# Substitutions in a nanobody against a bacterial ASCH domain-containing protein

The target is an ASCH domain-containing protein from bacteria.

Target sequence: MRTSASKTQTRVARWTPTLAKTRALSLRQPWAWLVVNGYKDIENRSWRTNHRGPLLIHASSTRTDFTIENLAKIEKIHGVRVPQKVDIGGIVGLVDVADCLQRHSSKWYFSGNWAWVLKRPQRLPFRECKAVVGLFTPKFKKR

Starting nanobody, numbered sequentially along the chain: QVQLQESGGGLVQAGGSLRLSCAASGNISSTIYMGWYRQAPGKEREFVAAIFWDGGTSYADSVKGRFTISRDNAKNTVYLQMNSLKPEDTAVYYCASGSDGYWGQGTQVTVSS

Predicted complex (target, then binder):
Amino acid sequence: MRTSASKTQTRVARWTPTLAKTRALSLRQPWAWLVVNGYKDIENRSWRTNHRGPLLIHASSTRTDFTIENLAKIEKIHGVRVPQKVDIGGIVGLVDVADCLQRHSSKWYFSGNWAWVLKRPQRLPFRECKAVVGLFTPKFKKR
Amino acid sequence: QVQLQESGGGLVQAGGSLRLSCAASGNISSTIYMGWYRQAPGKEREFVAAIFWDGGTSYADSVKGRFTISRDNAKNTVYLQMNSLKPEDTAVYYCASGSDGYWGQGTQVTVSS
């Protein structure tokens, strides 16, 4: 099914040693999926960041936002059909943090938050790791 | 696999300029990004600048407006133009490829007051 939702072009990347040492941020699903697939162009946070450039996107193990109700709202409001099965508990992709603003015109922005402006989304092969609160460098099992 | 070699470091007085170069052994036009990181003694390596496959750039706040990253795909080379240098810019600067994942050997930049 074709979606009419606004979408930034995405790419599929490969894991590299530089990416494995890149800082990450944990997002709950379905928001992580929407980001790395180019639909969601900001992340709402109560706190500002000075981080710029490459940021890994971790999909949280928490399922509290991954509900039939939220998926239906996303489809109705944004025209995006999120798969009912998505990865959790690991890294799912990469973005470029271009800015961090107190206001943003994106339809994904919620007033009162810092908008982390995300560009250049790329998917990565899922790689399991635990999250840490805030920005963190992932720790992976050695390959 | 892309091999990276940094050059252009040196000693410079505060307010001065340097241009770093990163020569790559392979094609850099399709890499996720090419970037610069730096590490001062006793500190963790930190992000400085990146240039992405689409030509877009990102900078650490501490260098925005003073540093400019660019690339020359014909020469497989990435540059970091560093203007208005400050003593806190003193570090070893490393080039990195996001797609192939290797650090270069680094080039020392020392900014004297």
């Amino acid at each position: 099914m074709r979606t009419s939702a606004s979408k930034t072009q995405t790419r599929v990347a490969r894991w590299t040693p530089t990416l494995a040492k890149t800082r990450a941020l944990s997002l709950r699903q379905p928001w992580a999926w929407l980001v790395v697939n180019g639909y969601k162009d900001i992340e709402n946070r109560s706190w500002r960041t000075n981080h710029r450039g490459p940021l890994l996107i971790h999909a949280s193990s928490t399922r509290t936002d991954f509900t039939i109700e939220n998926l239906a709202k996303i489809e109705k409001i944004h025209g995006v059909r999120v798969p009912q099965k998505v990865d959790i508990g690991g890294i799912v992709g990469l973005v470029d943090v271009a800015d961090c603003l107190q206001r943003h015109s994106s339809k994904w922005y919620f007033s009162g938050n810092w908008a982390w402006v995300l560009k250049r989304p790329q998917r990565l092969p899922f790689r399991e790791c635990k999250a840490v609160v805030g920005l963190f460098t992932p720790k992976f099992k050695k390959r | 696999q892309v091999q990276l070699q940094e050059s252009g470091g040196g000693l410079v007085q505060a307010g001065g300029s340097l241009r770093l170069s990163c020569a790559a052994s392979g094609n850099i036009s399709s890499t996720i990004y090419m970037g610069w990181y730096r590490q001062a003694p006793g500190k963790e390596r930190e992000f400085v600048a990146a240039i992405f496959w689409d030509g877009g750039t990102s900078y650490a706040d501490s260098v925005k407006g003073r540093f400019t990253i660019s690339r020359d795909n014909a020469k497989n080379t990435v540059y970091l133009q560093m203007n208005s240098l400050k003593p806190e810019d003193t570090a070893v600067y490393y080039c990195a490829s996001g797609s192939d994942g290797y650090w270069g050997q680094g080039t020392q930049v020392t900014v004297s007051s």

Every structure and effect described here comes from computational prediction, not from measurement.

## G98D

In the nanobody's CDR3, Gly98 made a backbone hydrogen bond to target Thr16. Replacing it with aspartate increased predicted affinity, and this mutant became the parent, the design on which further substitutions were made. Asp98 kept the bond and also rested against target Leu19, so the gain may have come from adding contact where glycine had no side chain to offer.

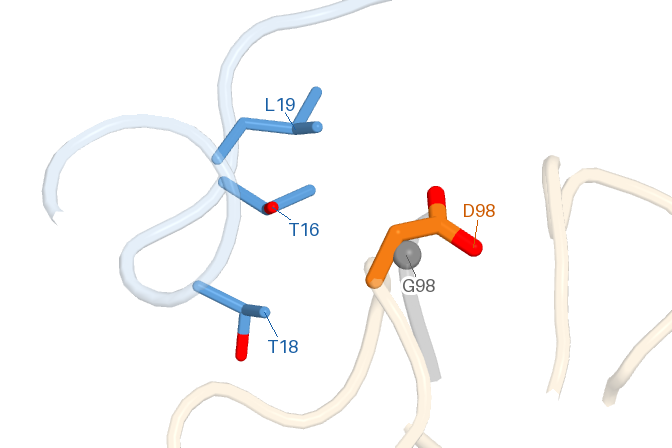
G98D near target Thr16, Thr18 and Leu19, with the old side chain in gray, the new one in orange and target residues in blue. In every panel, a dashed line is a polar contact in that particular model; the text goes by what most predictions agree on, which may be fewer bonds.

## S58R

Ser58, in CDR2, formed a hydrogen bond with target Asp96. With arginine in its place, the mutant ranked far lower and was dropped. The model found no reliable binding arrangement. Arginine can pair with aspartate, but this parent may have been unable to accommodate the much longer side chain.

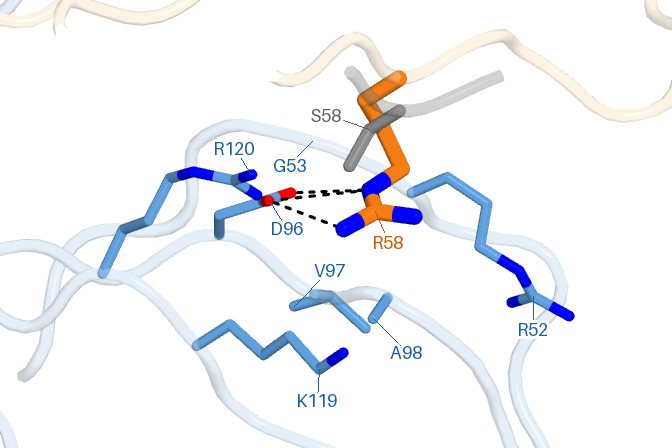
S58R with target Arg52, Asp96, Ala98, Lys119 and Arg120.

## S58N/D98N

This mutant placed asparagine at both Ser58, the partner of target Asp96, and Asp98, which contacted target Thr16 and Leu19. It badly underperformed the parent in silico. Its placement on the target was uncertain, and with two simultaneous changes the loss could not be assigned to either.

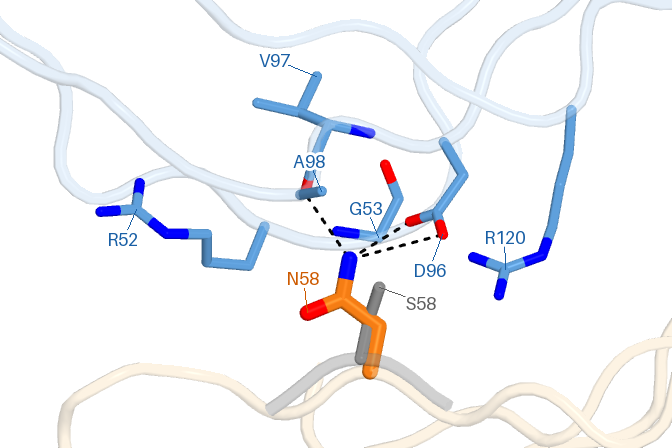
The S58N substitution with target Arg52, Asp96, Ala98 and Arg120.

## I32W/Y59F

In the parent, CDR1 residue Ile32 lay against target Ala13, Leu94 and Gln122, while Tyr59 in CDR2 only grazed target Arg52. Changing them to tryptophan and phenylalanine raised predicted affinity, and both were carried forward.

Trp32 spread across target Pro54, Leu94, Val95, Asp96, Arg120 and Gln122, and hydrogen-bonded to the backbone of Arg120. Phe59 remained peripheral, and the nanobody's Phe52 lost contact with target Pro54. A broad indole ring with a hydrogen-bond donor plausibly suited this partly nonpolar surface, although neither substitution was tested alone.

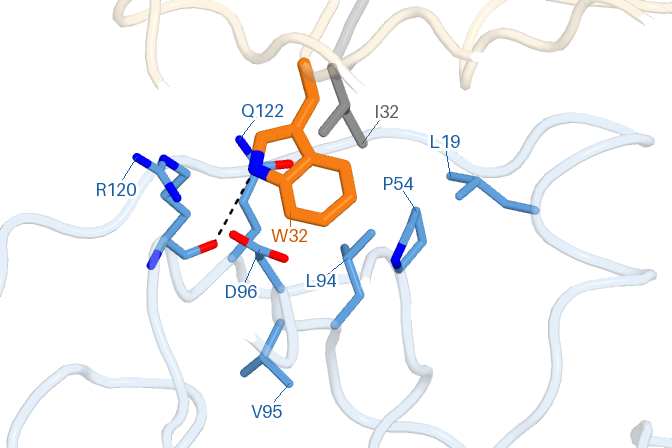
The I32W substitution with target Pro54, Leu94, Val95, Asp96, Arg120 and Gln122.

## S58R on the I32W/Y59F parent

Ser58 still hydrogen-bonded to target Asp96 when arginine was tried again. This time the mutant outperformed its parent in silico and replaced it.

Arg58 formed a salt bridge with target Asp96 and lay against Arg52 and Ala98, despite the nearby positive charges of target Lys119 and Arg120. Within the nanobody, Trp53 took over from Asp54 in packing against target Arg120. The preceding I32W/Y59F change may have settled the interface enough for arginine to reach its partner. A substitution rejected in one background can be worth retesting in another.

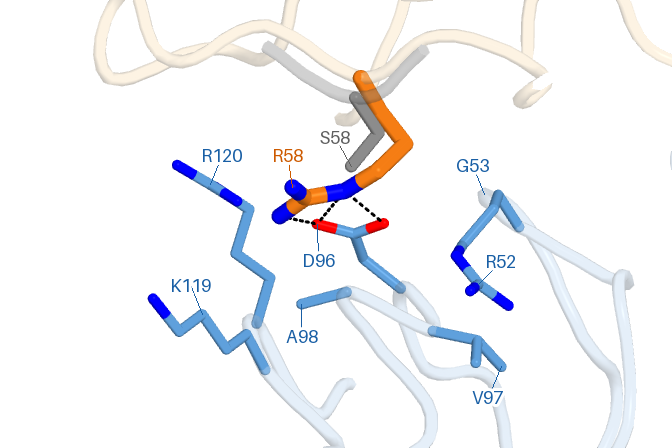
S58R in the I32W/Y59F background, with target Arg52, Asp96, Ala98, Lys119 and Arg120.

## D98Y

Asp98, which touched target Leu19 and bonded to Thr16 through its backbone, was changed to tyrosine. Predicted affinity fell sharply, and the parent was retained. No dependable complex emerged. The ring may have been too bulky for this site, or the aspartate may have supplied something tyrosine could not.

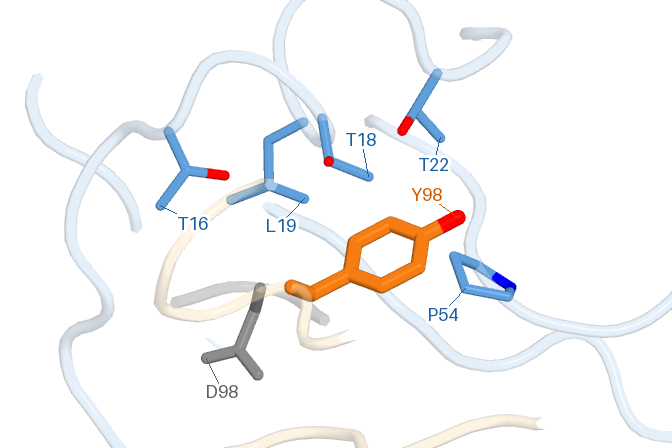
D98Y with target Thr16, Thr18, Leu19, Thr22 and Pro54.

## D98A

The same aspartate, beside target Thr16 and Leu19, was next trimmed to alanine. This mutant also ranked far below the parent and could not be placed with confidence. Since a small residue fared as poorly as a large one, crowding alone was an unlikely explanation.

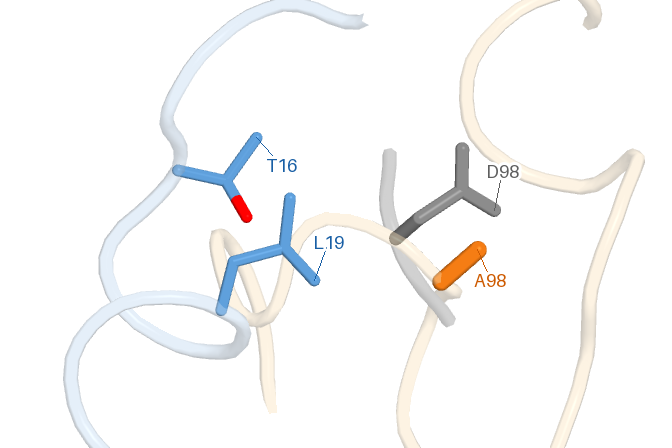
D98A overlaid on the parent's pose, with target Thr16 and Leu19.

## Y102F

Tyr102 in CDR3 made only glancing contact with target Thr18. Removing its hydroxyl decreased predicted affinity, so tyrosine stayed. Phe102 had no consistent contact with the target, and the nanobody's Arg58 was no longer close to target Lys119. These small shifts did not clearly explain the loss.

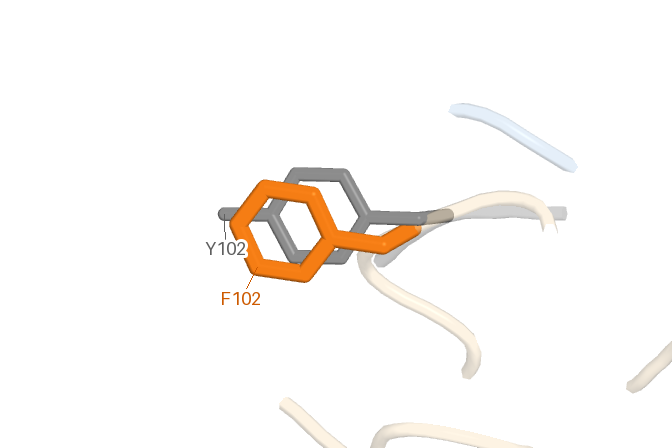
Y102F, with no target residue near enough to be drawn.

## W32K

Trp32, which covered the target patch around Pro54, Leu94 and Val95 and bonded to the Arg120 backbone, was replaced with lysine. The mutant underperformed by a wide margin in silico and had no well-defined binding mode. A thin, flexible chain probably could not replace the ring's surface, and it would have brought a positive charge near target Arg120.

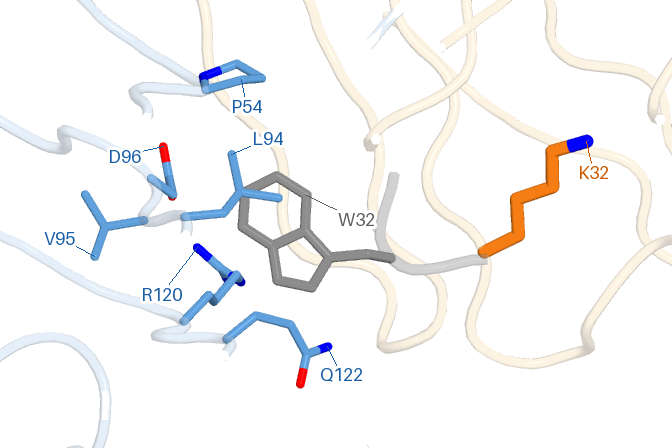
W32K overlaid on the parent's pose, with target Pro54, Leu94, Val95, Asp96, Arg120 and Gln122.

## D98N

Asparagine was now tried alone at Asp98, preserving the approximate shape of the residue that met target Thr16 and Leu19 while removing its charge. Predicted affinity dropped steeply, and the parent was unchanged.

Asn98 still touched target Leu19, but the backbone bond to Thr16 passed to the nanobody's Ser97. That shift suggested that the carboxylate helped position CDR3, which would also fit the tyrosine and alanine results. Asp98 had no salt bridge with the target to explain the preference more directly.

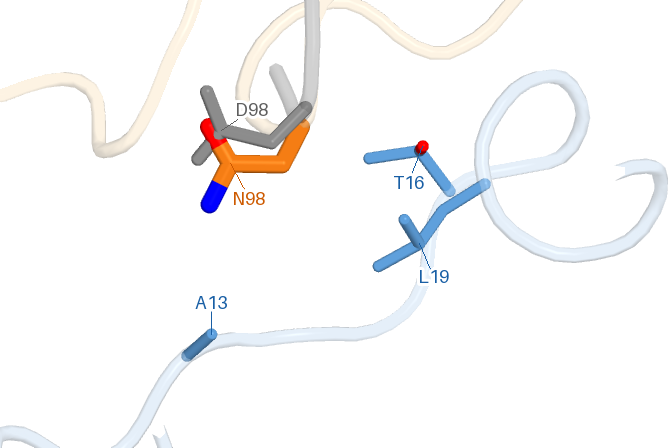
D98N with target Ala13, Thr16 and Leu19.

## Y33A

Tyr33 in CDR1 rested on target Pro54. Cutting it back to alanine sent the mutant far down the ranking, and the model could no longer dock it convincingly. Aromatic rings stack well on proline, so the substitution probably removed an important support.

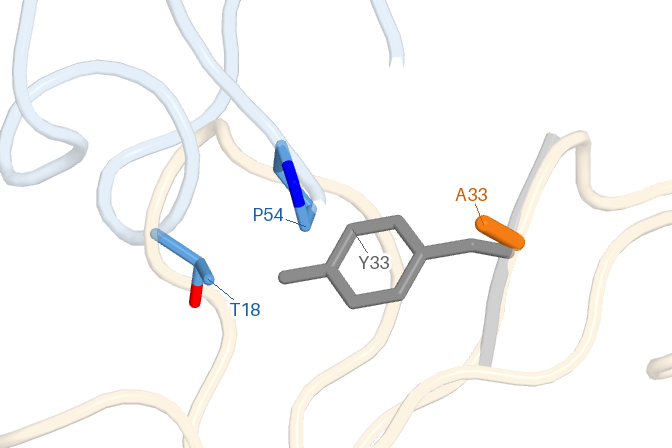
Y33A overlaid on the parent's pose, with target Thr18 and Pro54.

## W32L

Leucine offered a smaller, nonpolar alternative to Trp32 on the target surface spanning Pro54, Leu94 and Gln122. Predicted affinity decreased greatly, and no trustworthy pose was found. Hydrophobicity alone seemed insufficient, as leucine lacks both the indole's breadth and its hydrogen-bond donor. Isoleucine had been tolerated here alongside Ser58 but not Arg58, so the arginine may have depended on Trp32.

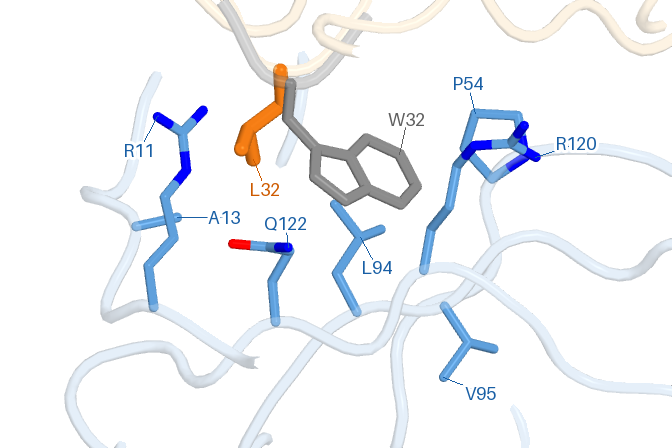
W32L with target Arg11, Pro54, Leu94, Val95, Arg120 and Gln122.

## F52Y

Phe52 in CDR2 lay against target Asp96 and Arg120. Adding a hydroxyl to make tyrosine produced a mutant that ranked far lower, with its binding geometry unresolved. The ring may have sat too snugly to admit an extra polar group.

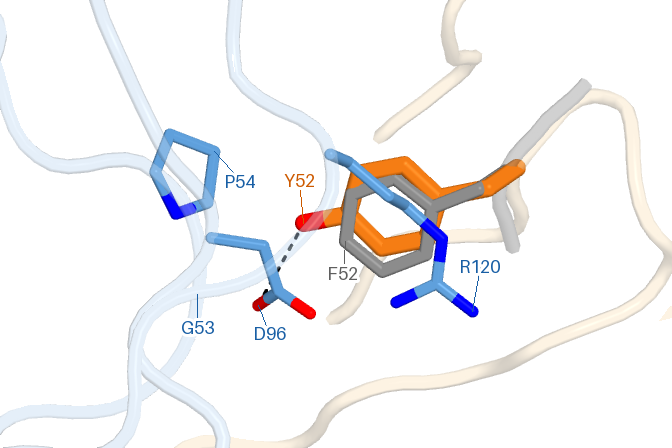
F52Y with target Gly53, Pro54, Asp96 and Arg120.

## S99V

Ser99 in CDR3 only brushed target Thr16. The valine mutant strongly underperformed in silico and was discarded. Val99 made similarly marginal contact, while the nanobody's Arg58 moved away from target Lys119. The contacts did not account for so large a loss, though a branched side chain might have disturbed the loop.

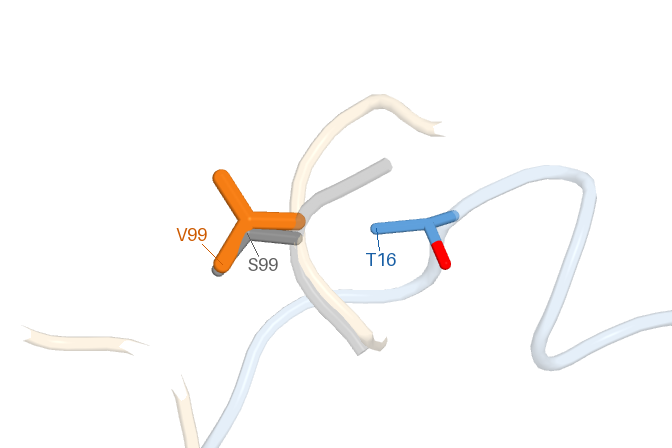
S99V beside target Thr16.

## G56L

Gly56 in CDR2 sat at the fringe of the interface, just reaching target Arg120. Leucine there caused a large decrease in predicted affinity and left the complex poorly defined. Glycine permits backbone angles that other residues resist, and the loop may have needed that freedom.

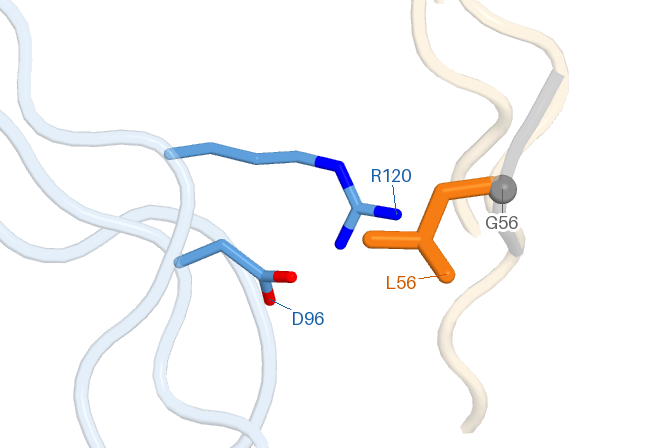
G56L overlaid on the parent's pose, with target Asp96 and Arg120.

## G56D

Aspartate at Gly56 introduced a negative charge where the glycine had lightly touched target Arg120. This mutant too ranked far below the parent, without a credible bound structure. With both a nonpolar and a charge-matched residue disfavored, backbone shape or limited space seemed the likelier constraint.

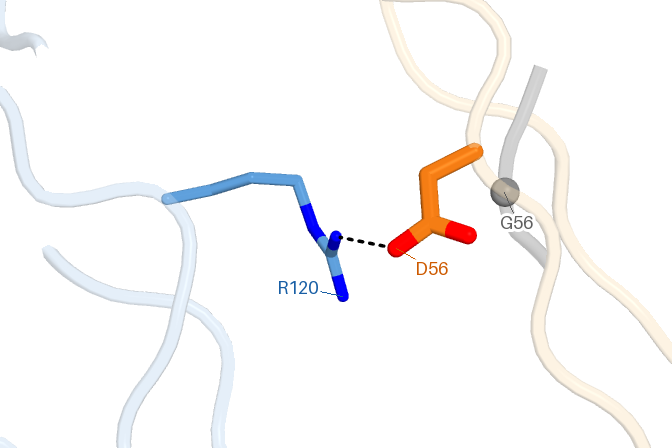
G56D beside target Arg120.

## D98T

Threonine, a small polar residue, replaced Asp98 at its contact with target Thr16 and Leu19. Predicted affinity was much reduced, and the model settled on no reliable pose. Polarity was apparently not enough, reinforcing the inference that this position favored aspartate's particular combination of shape and charge.

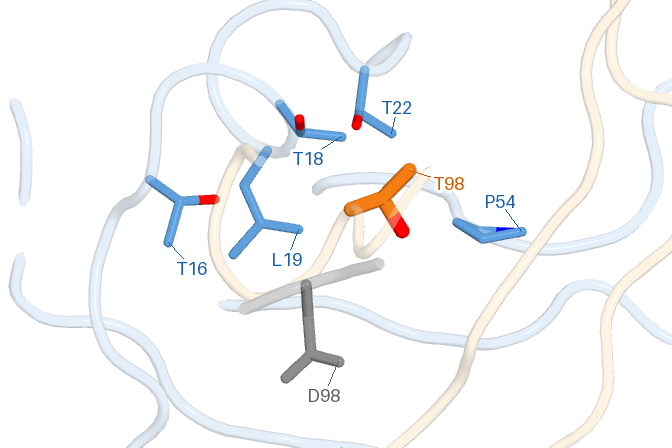
D98T overlaid on the parent's pose, with target Thr16, Thr18, Leu19, Thr22 and Pro54.

## D100Y

Asp100 in CDR3 made backbone hydrogen bonds to target Thr16 and Thr18, plus a side-chain bond to Thr18. The tyrosine mutant ranked higher and was kept. Tyr100 retained only the backbone bond to Thr18, so the contacts did not explain the improvement. Removing a negative charge near the nanobody's Asp98 may have helped the loop.

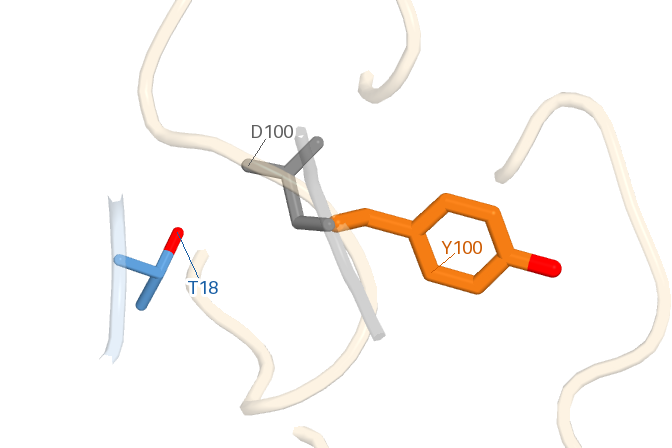
D100Y beside target Thr18.

## The resulting design

The best design carried I32W/S58R/Y59F/G98D/D100Y. It ranked far above the starting nanobody and had a confidently predicted interface.

Final sequence: QVQLQESGGGLVQAGGSLRLSCAASGNISSTWYMGWYRQAPGKEREFVAAIFWDGGTRFADSVKGRFTISRDNAKNTVYLQMNSLKPEDTAVYYCASDSYGYWGQGTQVTVSS

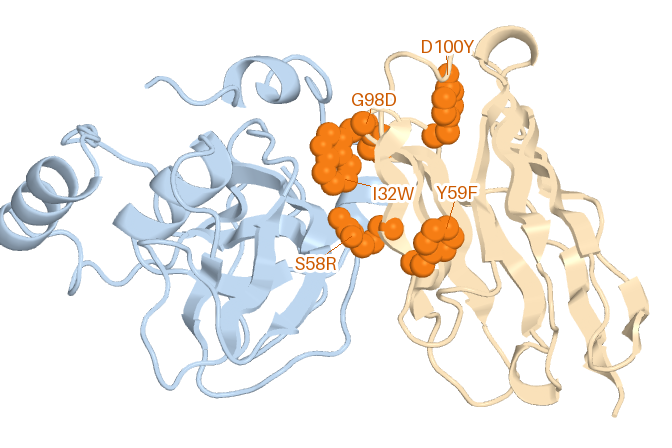
The final complex, with the target in pale blue, the nanobody in pale orange and the side chains that differ from the start as orange spheres.

## What the predictions favor against this target

The predictions favor an aromatic core on the binder. Trp32 covered the target patch around Pro54, Leu94 and Val95, Tyr33 and framework Phe47 met target Pro54, and Phe52 and Trp53 lay against target Arg120.

Around that core, the modelled interface paired opposite charges: binder Arg58 with target Asp96, Asp54 with target Arg120, Asp61 with target Arg52, and Glu44 with target Arg23. Of these binder positions only 58 was varied, and arginine helped only once I32W/Y59F was present.

In CDR3, the predictions favor aspartate at 98, touching target Val12 and Leu19 and bonding through its backbone to Thr16. They also favor tyrosine over aspartate at 100, where the backbone, like that of binder Gly101, bonded to target Thr18.

They argue against shrinking the binder's Trp32 or Tyr33, adding a hydroxyl to Phe52, or replacing Asp98, even with asparagine. Gly56, Ser99 and Tyr102 also appear best left alone: they scarcely contacted the target, yet every substitution tried there lowered predicted affinity.